Side-chain substitutions in a helical minibinder against a Croceitalea lipoyl-binding protein

The target is a lipoyl-binding domain-containing protein from an unclassified Croceitalea, and the sequence used may represent a single domain. Its binding site is formed largely by β-strands and their connecting loops, with a mixture of nonpolar and charged side chains. The binder has 82 residues and meets this surface with two helices.

Target sequence: MAKYTINVANEEFYVDTQEIQELNIVQVNENTFHLLDNRQAYQIECSLVKNSFKEMIVSVNGNDYKVKIKDTYDERVKNMGLLSTTSQKVSDIKAPMPGLVIDVLVENGEEISEGTPLVVLSAMKMENIILAPNEGIIKSIEVEKDQAVEKGQLLITLE

Starting binder sequence: HNSSSSSAIERARLQMQIMIATRILEAMLKQIRKLEEQLEEAEEEGDYERAEKVEKRLRRLQRFYMRNAAILGLLMHKLDNQ

A model of the two together, with the target as the first chain:
Amino acid sequence: MAKYTINVANEEFYVDTQEIQELNIVQVNENTFHLLDNRQAYQIECSLVKNSFKEMIVSVNGNDYKVKIKDTYDERVKNMGLLSTTSQKVSDIKAPMPGLVIDVLVENGEEISEGTPLVVLSAMKMENIILAPNEGIIKSIEVEKDQAVEKGQLLITLE
Amino acid sequence: HNSSSSSAIERARLQMQIMIATRILEAMLKQIRKLEEQLEEAEEEGDYERAEKVEKRLRRLQRFYMRNAAILGLLMHKLDNQ
């Protein structure tokens, strides 16, 4: 779980990657979502441009936003001069809730980056994907497919 | 209280959230590409049992990708309407 510290006008606050993943969002059909946030409802539709996951149009309550995602890391993102960021590295990846391991998407020795999908966990009839909180190298995988896990149980360790 | 300062803090928060969501999508796309290569390789080798397993994994990751894209769109919307 990665934390970022933001400094603006002598005030310090932080943003946690888990906050983004915990939004109340429900998929209505293949490319349409309903999201409830701060008691406001949003209807969201995602469309691929030229059948490519690299370019999408995301419509939020009828307002369109272009999204372009790069295949490779863009170093320009690291040089956002407005924001001061501090990422706390985590070496132990633990289950955020009890559930059943549906799949393990990485292997020992694999180099990973922040956001890399690690484990698919089934809880309460929903699939949850456990993402890497930071870059690292997979040291050990402590779980396997079809294994039941408890909240806080170790899933993966990083070097 | 300076409303200009409070608006600047909220804007910075949204920009950071957008950056984080974008990084997540970039990492997922890299993994999707890796699975696409594995699927093509399995099909070329005639390993159809492996191909089916990889395809299921790929479709699952694509669904998570689209869900995260929707979140990114919401963040961009909030930034636009601040």

All structures and effects described here are model predictions, plausible but untested by experiment. Each variant is compared with the parent sequence, meaning the best design up to that point. Substitutions are always in the binder, and the residues they contact belong to the target.

1. The variant p.Leu72Gln with p.Asp80Leu alters helix 2, where Leu72 rests against target Val67 and Asp80 against target Tyr65. The predicted loss is large. Both new side chains keep the same partners, so the contacts explain little. A polar amide may suit the valine poorly, but the cost cannot be divided between the substitutions.

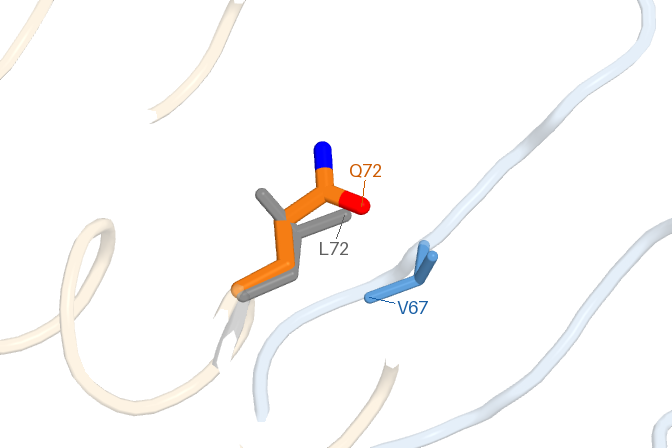
The p.Leu72Gln substitution beside target Val67, with the old side chain gray, the new one orange and target residues blue, as in all close-ups. These views use one predicted model apiece and draw its polar contacts as dashes; the text counts only contacts that most of the models share.

2. In p.Arg13Val with p.His77Val, the helix 1 arginine only grazes the target, whereas the helix 2 histidine contacts target Tyr42, Val60, Asn63 and Tyr65 and hydrogen-bonds to the last. By the model, this variant is far less likely to bind. Val13 remains marginal, and Val77 reaches only Val60. Losing a ring that both fills space and forms a hydrogen bond is the probable cause, although it is not isolated.

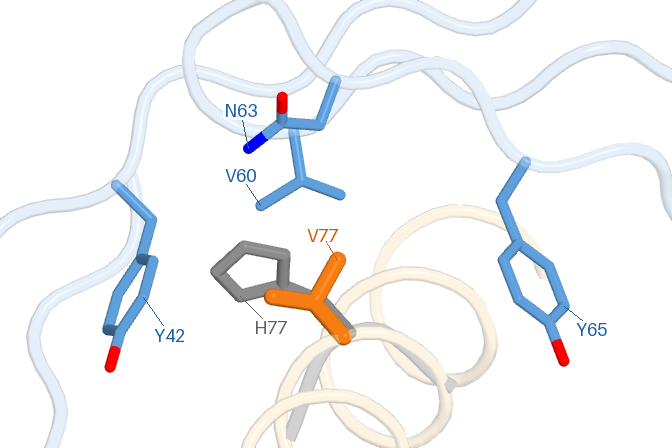
The p.His77Val substitution among target Tyr42, Val60, Asn63 and Tyr65.

3. Two helix 1 positions change in p.Ile24Thr with p.Ile32Met. Ile24 touches target Leu131, and Ile32 has no consistent partner. Predicted binding is improved, and this variant becomes the parent sequence. Thr24 retains Leu131, while the longer, flexible Met32 reaches target Phe53. Binder Arg67 also gains a hydrogen bond to the backbone of target Glu127. The added nonpolar contact may help, but neither substitution can take sole credit.

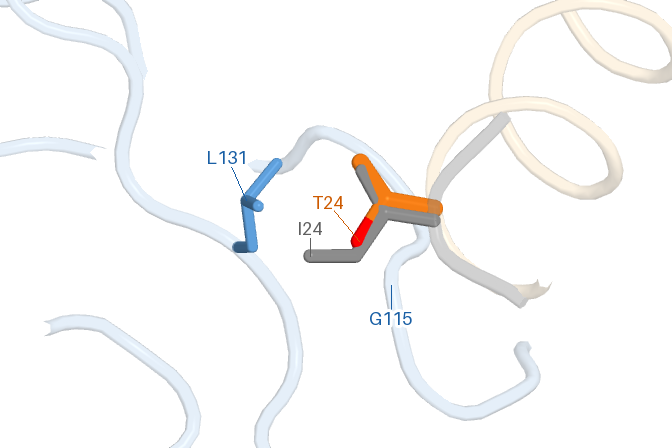
The p.Ile24Thr substitution near target Gly115 and Leu131.

4. The pair p.Ala27Glu and p.Leu29His also falls in helix 1, with Ala27 against target Gly115 and Leu29 against target Lys54 and Ile69. The calculation disfavors it. Glu27 adds a hydrogen bond to target Thr116, and His29 exchanges Ile69 for Phe53. Placing a carboxylate near target Glu114, or removing leucine's nonpolar contact, may outweigh the new bond.

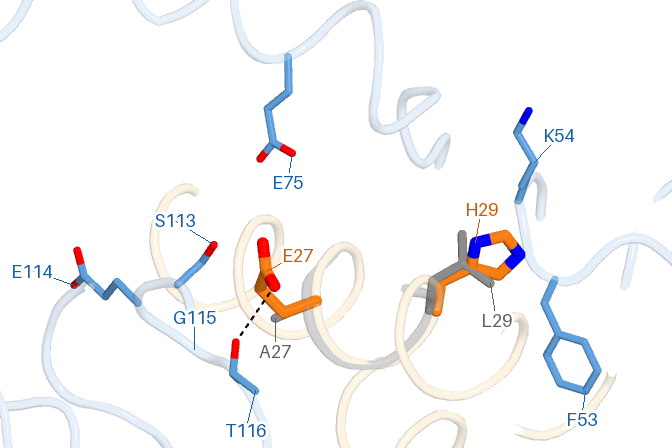
The p.Ala27Glu and p.Leu29His substitutions with target Phe53, Lys54, Glu114, Gly115 and Thr116.

5. Combining p.Ile9Ser with p.Ala69Met replaces a helix 1 contact with target Phe13 and a helix 2 contact with target Met56. Predicted binding is essentially unchanged, and the parent sequence stays. Ser9 disengages, Met69 extends among target Cys46, Met56, Val58, Val67 and Ile69, and the binder shifts. Fuller packing here may offset contacts lost near the start of helix 1.

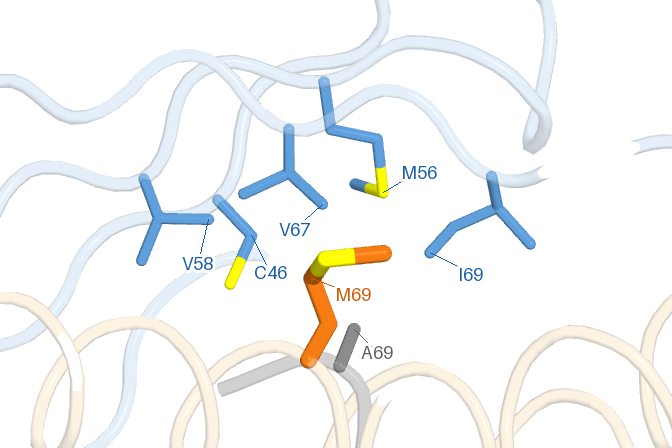
The p.Ala69Met substitution among target Cys46, Met56, Val58, Val67 and Ile69.

6. The single substitution p.Met76Leu affects a helix 2 residue lying across target Tyr65 and Val67. The calculation shows no clear preference, so methionine is retained. Leucine keeps the tyrosine contact but misses the valine, suggesting that the extra reach matters little.

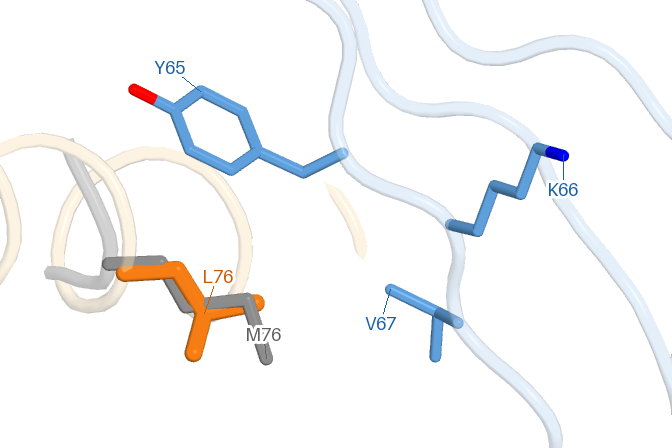
The p.Met76Leu substitution beside target Tyr65, Lys66 and Val67.

7. With p.Leu74Phe, an aromatic ring replaces a helix 2 leucine that meets target Leu35 and Tyr42. The result is a predicted gain, and Phe74 joins the parent sequence. It keeps both partners and adds target Leu23 and Asp37. The broader side chain probably fills this mostly nonpolar surface more completely, and here the benefit belongs to one substitution.

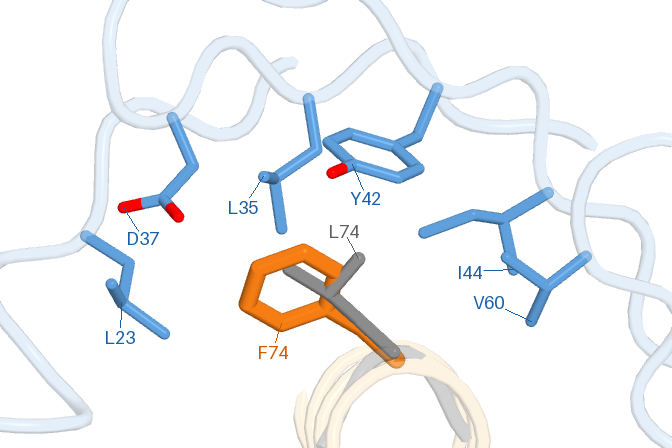
The p.Leu74Phe substitution with target Leu23, Leu35, Asp37 and Tyr42.

8. In the current parent sequence, Leu29 of helix 1 lies against target Asp71, and p.Leu29Arg puts a positive charge there. The variant is about as likely to bind, by the model, and is not adopted. Arg29 forms a salt bridge with Asp71 and runs along target Phe53, Lys54 and Ile69. Desolvation and the nearby lysine's charge may cancel the attraction.

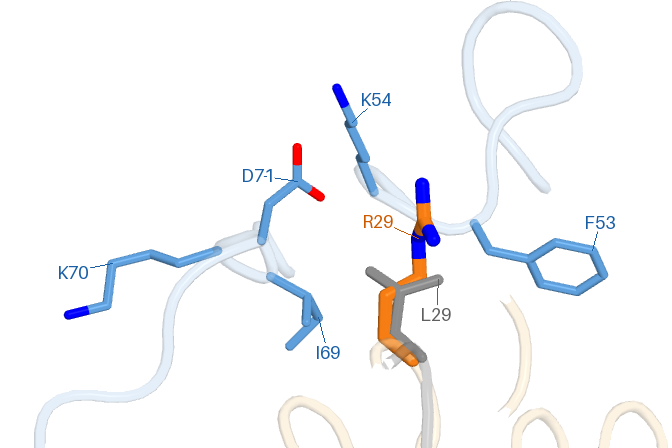
The p.Leu29Arg substitution near target Phe53, Lys54, Ile69 and Asp71.

9. The variant p.Ile20His with p.Leu29Tyr introduces rings into helix 1, where Ile20 contacts target Tyr4 and Thr17 and Leu29 contacts target Asp71. Predicted binding is reduced. His20 hydrogen-bonds to target Tyr4 and Glu114, Tyr29 settles against Phe53 and Lys54, and the start of the helix loses its hold on target Glu11 and partly on Phe13. A ring at position 29 may fit poorly, as variant 4 also suggests, though neither case isolates it.

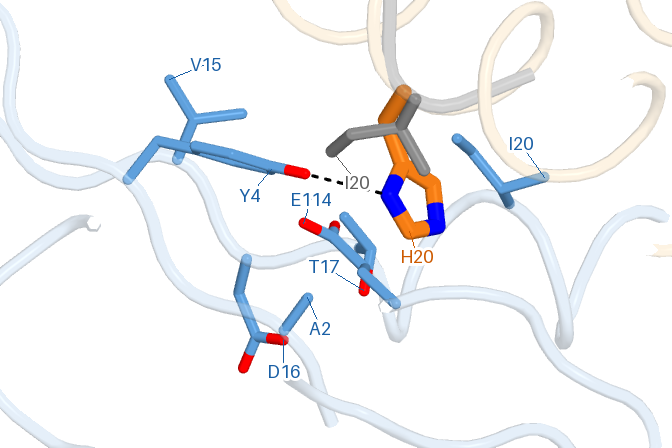
The p.Ile20His substitution with target Tyr4, Thr17 and Glu114.

10. Both p.Phe64Arg and p.Ala70Ser make helix 2 more polar. Phe64 covers target Val120, Glu127, Asn128 and Ile129, while Ala70 sits against target Phe33 and Ile44. There is no appreciable predicted gain or loss, and neither is kept. The binder repositions, Arg64 forms salt bridges with target Asp103 and Glu127, and Ser70 retains only Phe33. Charge pairing may compensate for the surrendered packing.

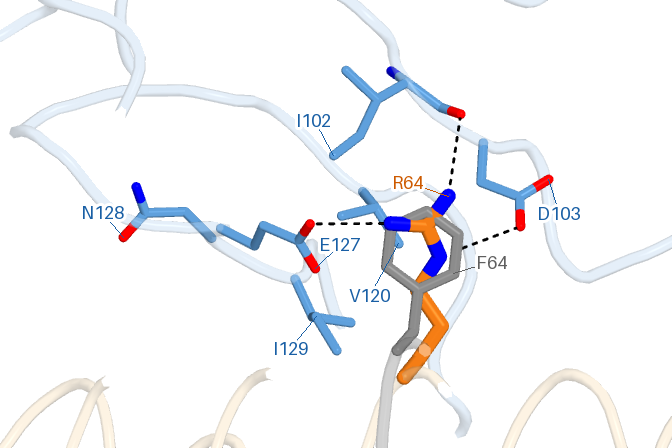
The p.Phe64Arg substitution near target Asp103, Val120, Glu127 and Ile129.

11. Arg57 of helix 2, the site of p.Arg57Lys, forms a salt bridge with target Asp103 and leans on target Leu105. Predicted binding holds level, leaving the parent sequence in place. Lysine preserves the salt bridge and trades the leucine contact for a hydrogen bond to the backbone of target Val104. Either positive side chain appears to serve.

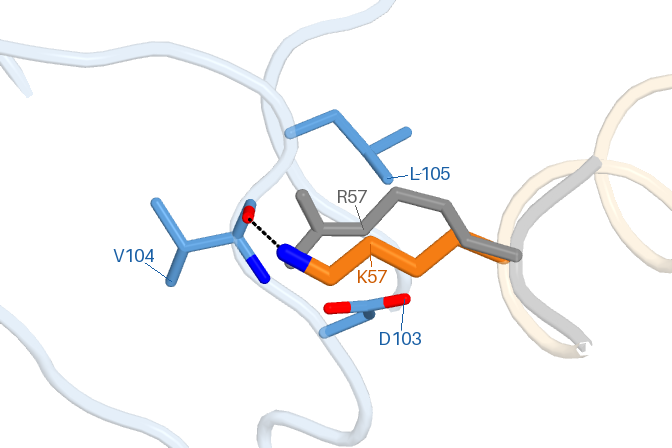
The p.Arg57Lys substitution beside target Asp103, Val104 and Leu105.

12. The variant p.Lys30Phe with p.Arg60Glu changes an unengaged helix 1 lysine and a helix 2 arginine that touches target Val120 and pairs with target Glu127. The calculation rates it about equal to the parent sequence, which stands. Glu60 loses those contacts and approaches the like-charged target Asp103, while Phe30 finds target Tyr73 and Arg76. New packing and new salt bridges from binder Arg33 and Arg57 may mask an electrostatic penalty.

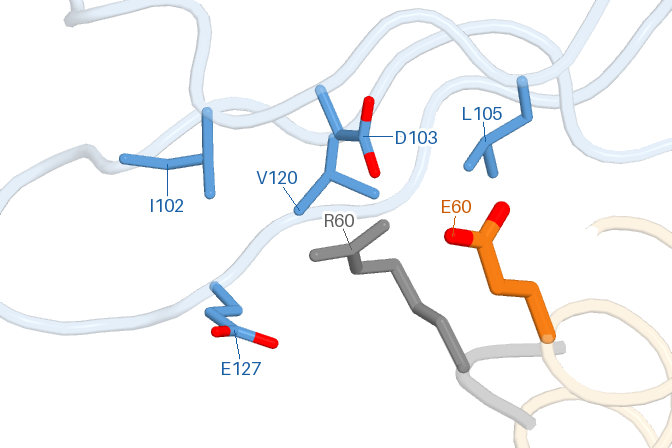
The p.Arg60Glu substitution near target Asp103, Val120 and Glu127.

13. The substitution p.Leu61Trp enlarges a helix 2 residue that rests on target Pro117. By the model, binding becomes less likely. Tryptophan keeps Pro117 and adds target Leu105, but binder Arg57 loses Leu105, and binder Arg60 loses target Val120 and Glu127. Although other salt bridges form, the bulky indole seems to displace its neighbors.

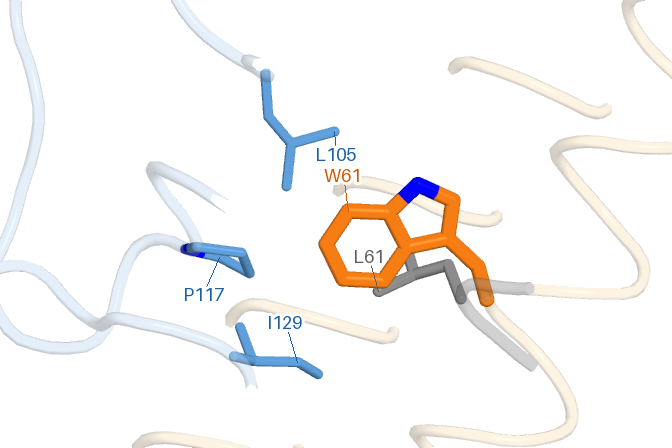
The p.Leu61Trp substitution with target Leu105, Pro117 and Ile129.

14. In p.Arg57Met, an uncharged chain replaces the arginine that pairs with target Asp103 and touches target Leu105. Predicted binding is greatly reduced. Methionine contacts Asp103, Leu105 and target Val120 but cannot form the salt bridge. Since lysine is tolerated here, positive charge is probably what this position requires.

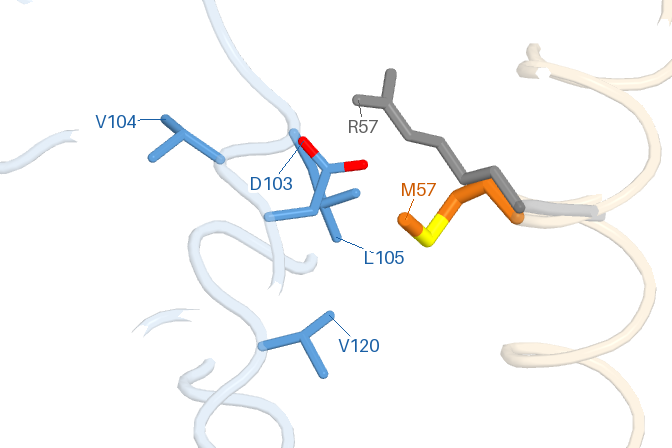
The p.Arg57Met substitution among target Asp103, Val104, Leu105 and Val120.

15. The pair p.Asn68Gly and p.Leu72Ala trims helix 2, where Asn68 hydrogen-bonds to target Gln21 and Leu72 meets target Val67. A predicted loss follows. Gly68 makes no lasting contact, although Ala72 still touches the valine. The missing hydrogen bond, glycine's low helix propensity and thinner packing could each contribute, and the last would agree with variant 1.

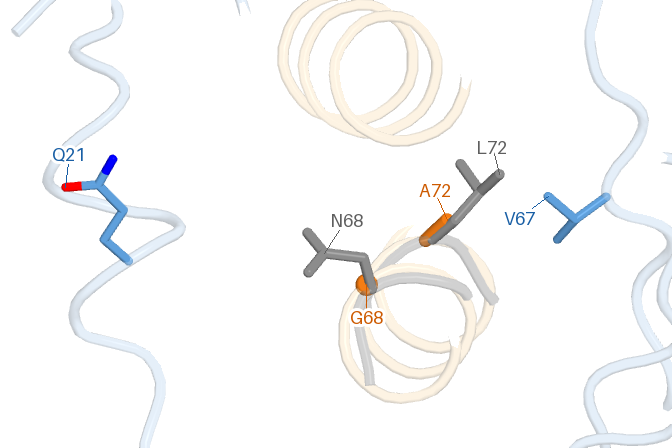
The p.Leu72Ala and p.Asn68Gly substitutions with target Gln21 and Val67.

16. In p.Leu61Ala with p.Asn81Asp, the original leucine lies on target Pro117, and the asparagine near the binder's C-terminus only brushes target Tyr65. This variant is disfavored by the calculation. Neither replacement keeps a stable contact. Together with the tryptophan result, this suggests that position 61 suits a medium-sized side chain, though Asp81 may share the cost.

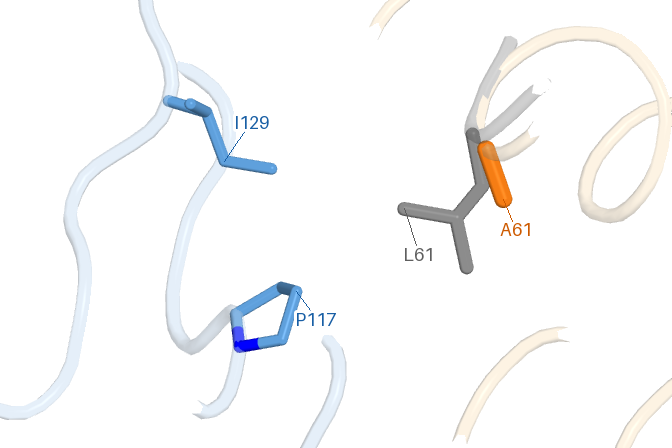
The p.Leu61Ala substitution near target Pro117 and Ile129.

17. The variant p.Ala12Tyr with p.Tyr65Ser adds a ring to helix 1 and removes one from helix 2. Ala12 touches target Phe13, while binder Tyr65 contacts target Phe53 and Met56 and hydrogen-bonds to the Phe53 backbone. Binding is less likely, according to the model. Tyr12 additionally reaches target Val8 and Leu83, but Ser65 loses Met56 and the hydrogen bond. The loss at position 65 plausibly dominates, although it is not tested alone.

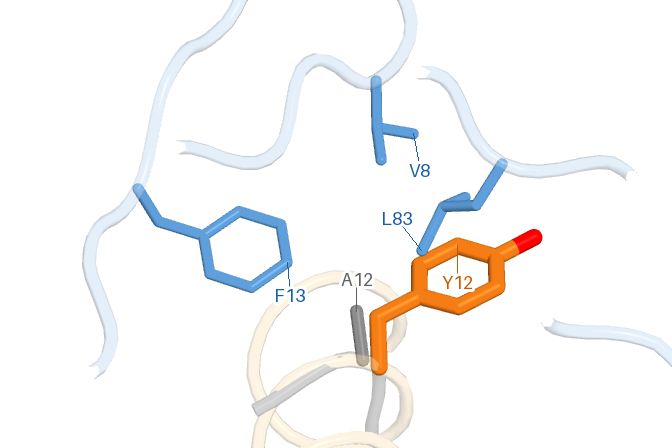
The p.Ala12Tyr substitution with target Val8, Phe13 and Leu83.

The best design overall is variant 7, which carries p.Ile24Thr, p.Ile32Met and p.Leu74Phe. By the model, it is far more likely to bind than the starting sequence, and its interface is predicted with confidence.

Final binder sequence: HNSSSSSAIERARLQMQIMIATRTLEAMLKQMRKLEEQLEEAEEEGDYERAEKVEKRLRRLQRFYMRNAAILGFLMHKLDNQ

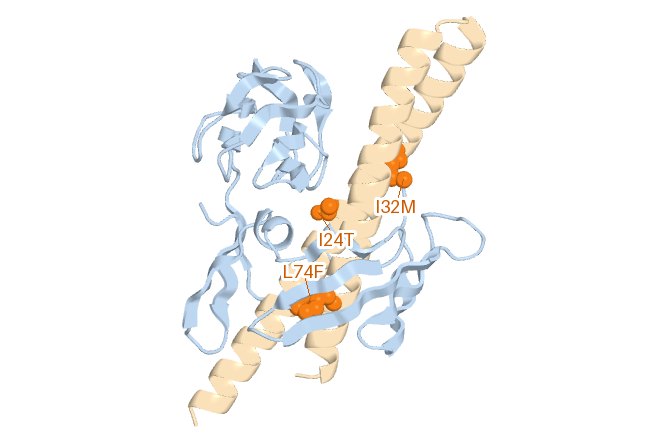
The final complex, with the target pale blue, the binder pale orange and side chains that differ from the start shown as orange spheres.

The predictions favor a binder whose second helix combines close nonpolar packing with a few well-placed polar groups. The clearest preferences, drawn from single substitutions, are a positive charge at binder position 57 facing target Asp103, phenylalanine at 74 over target Leu23, Leu35 and Tyr42, and leucine rather than tryptophan at 61 against target Pro117. Paired substitutions less directly support keeping binder His77, Tyr65, Asn68 and Leu72, and adopting Thr24 together with Met32, which reaches target Phe53. Binder position 76 accepts methionine or leucine, and position 29 accepts leucine or arginine.

The calculations argue against removing the charge at 57 or crowding position 61. More tentatively, they disfavor rings at 29 and small replacements at 61, 65, 68, 72 and 77. Extra contacts alone do not ensure a predicted gain on this target, particularly when they come at the expense of an existing salt bridge or a neighbor's fit.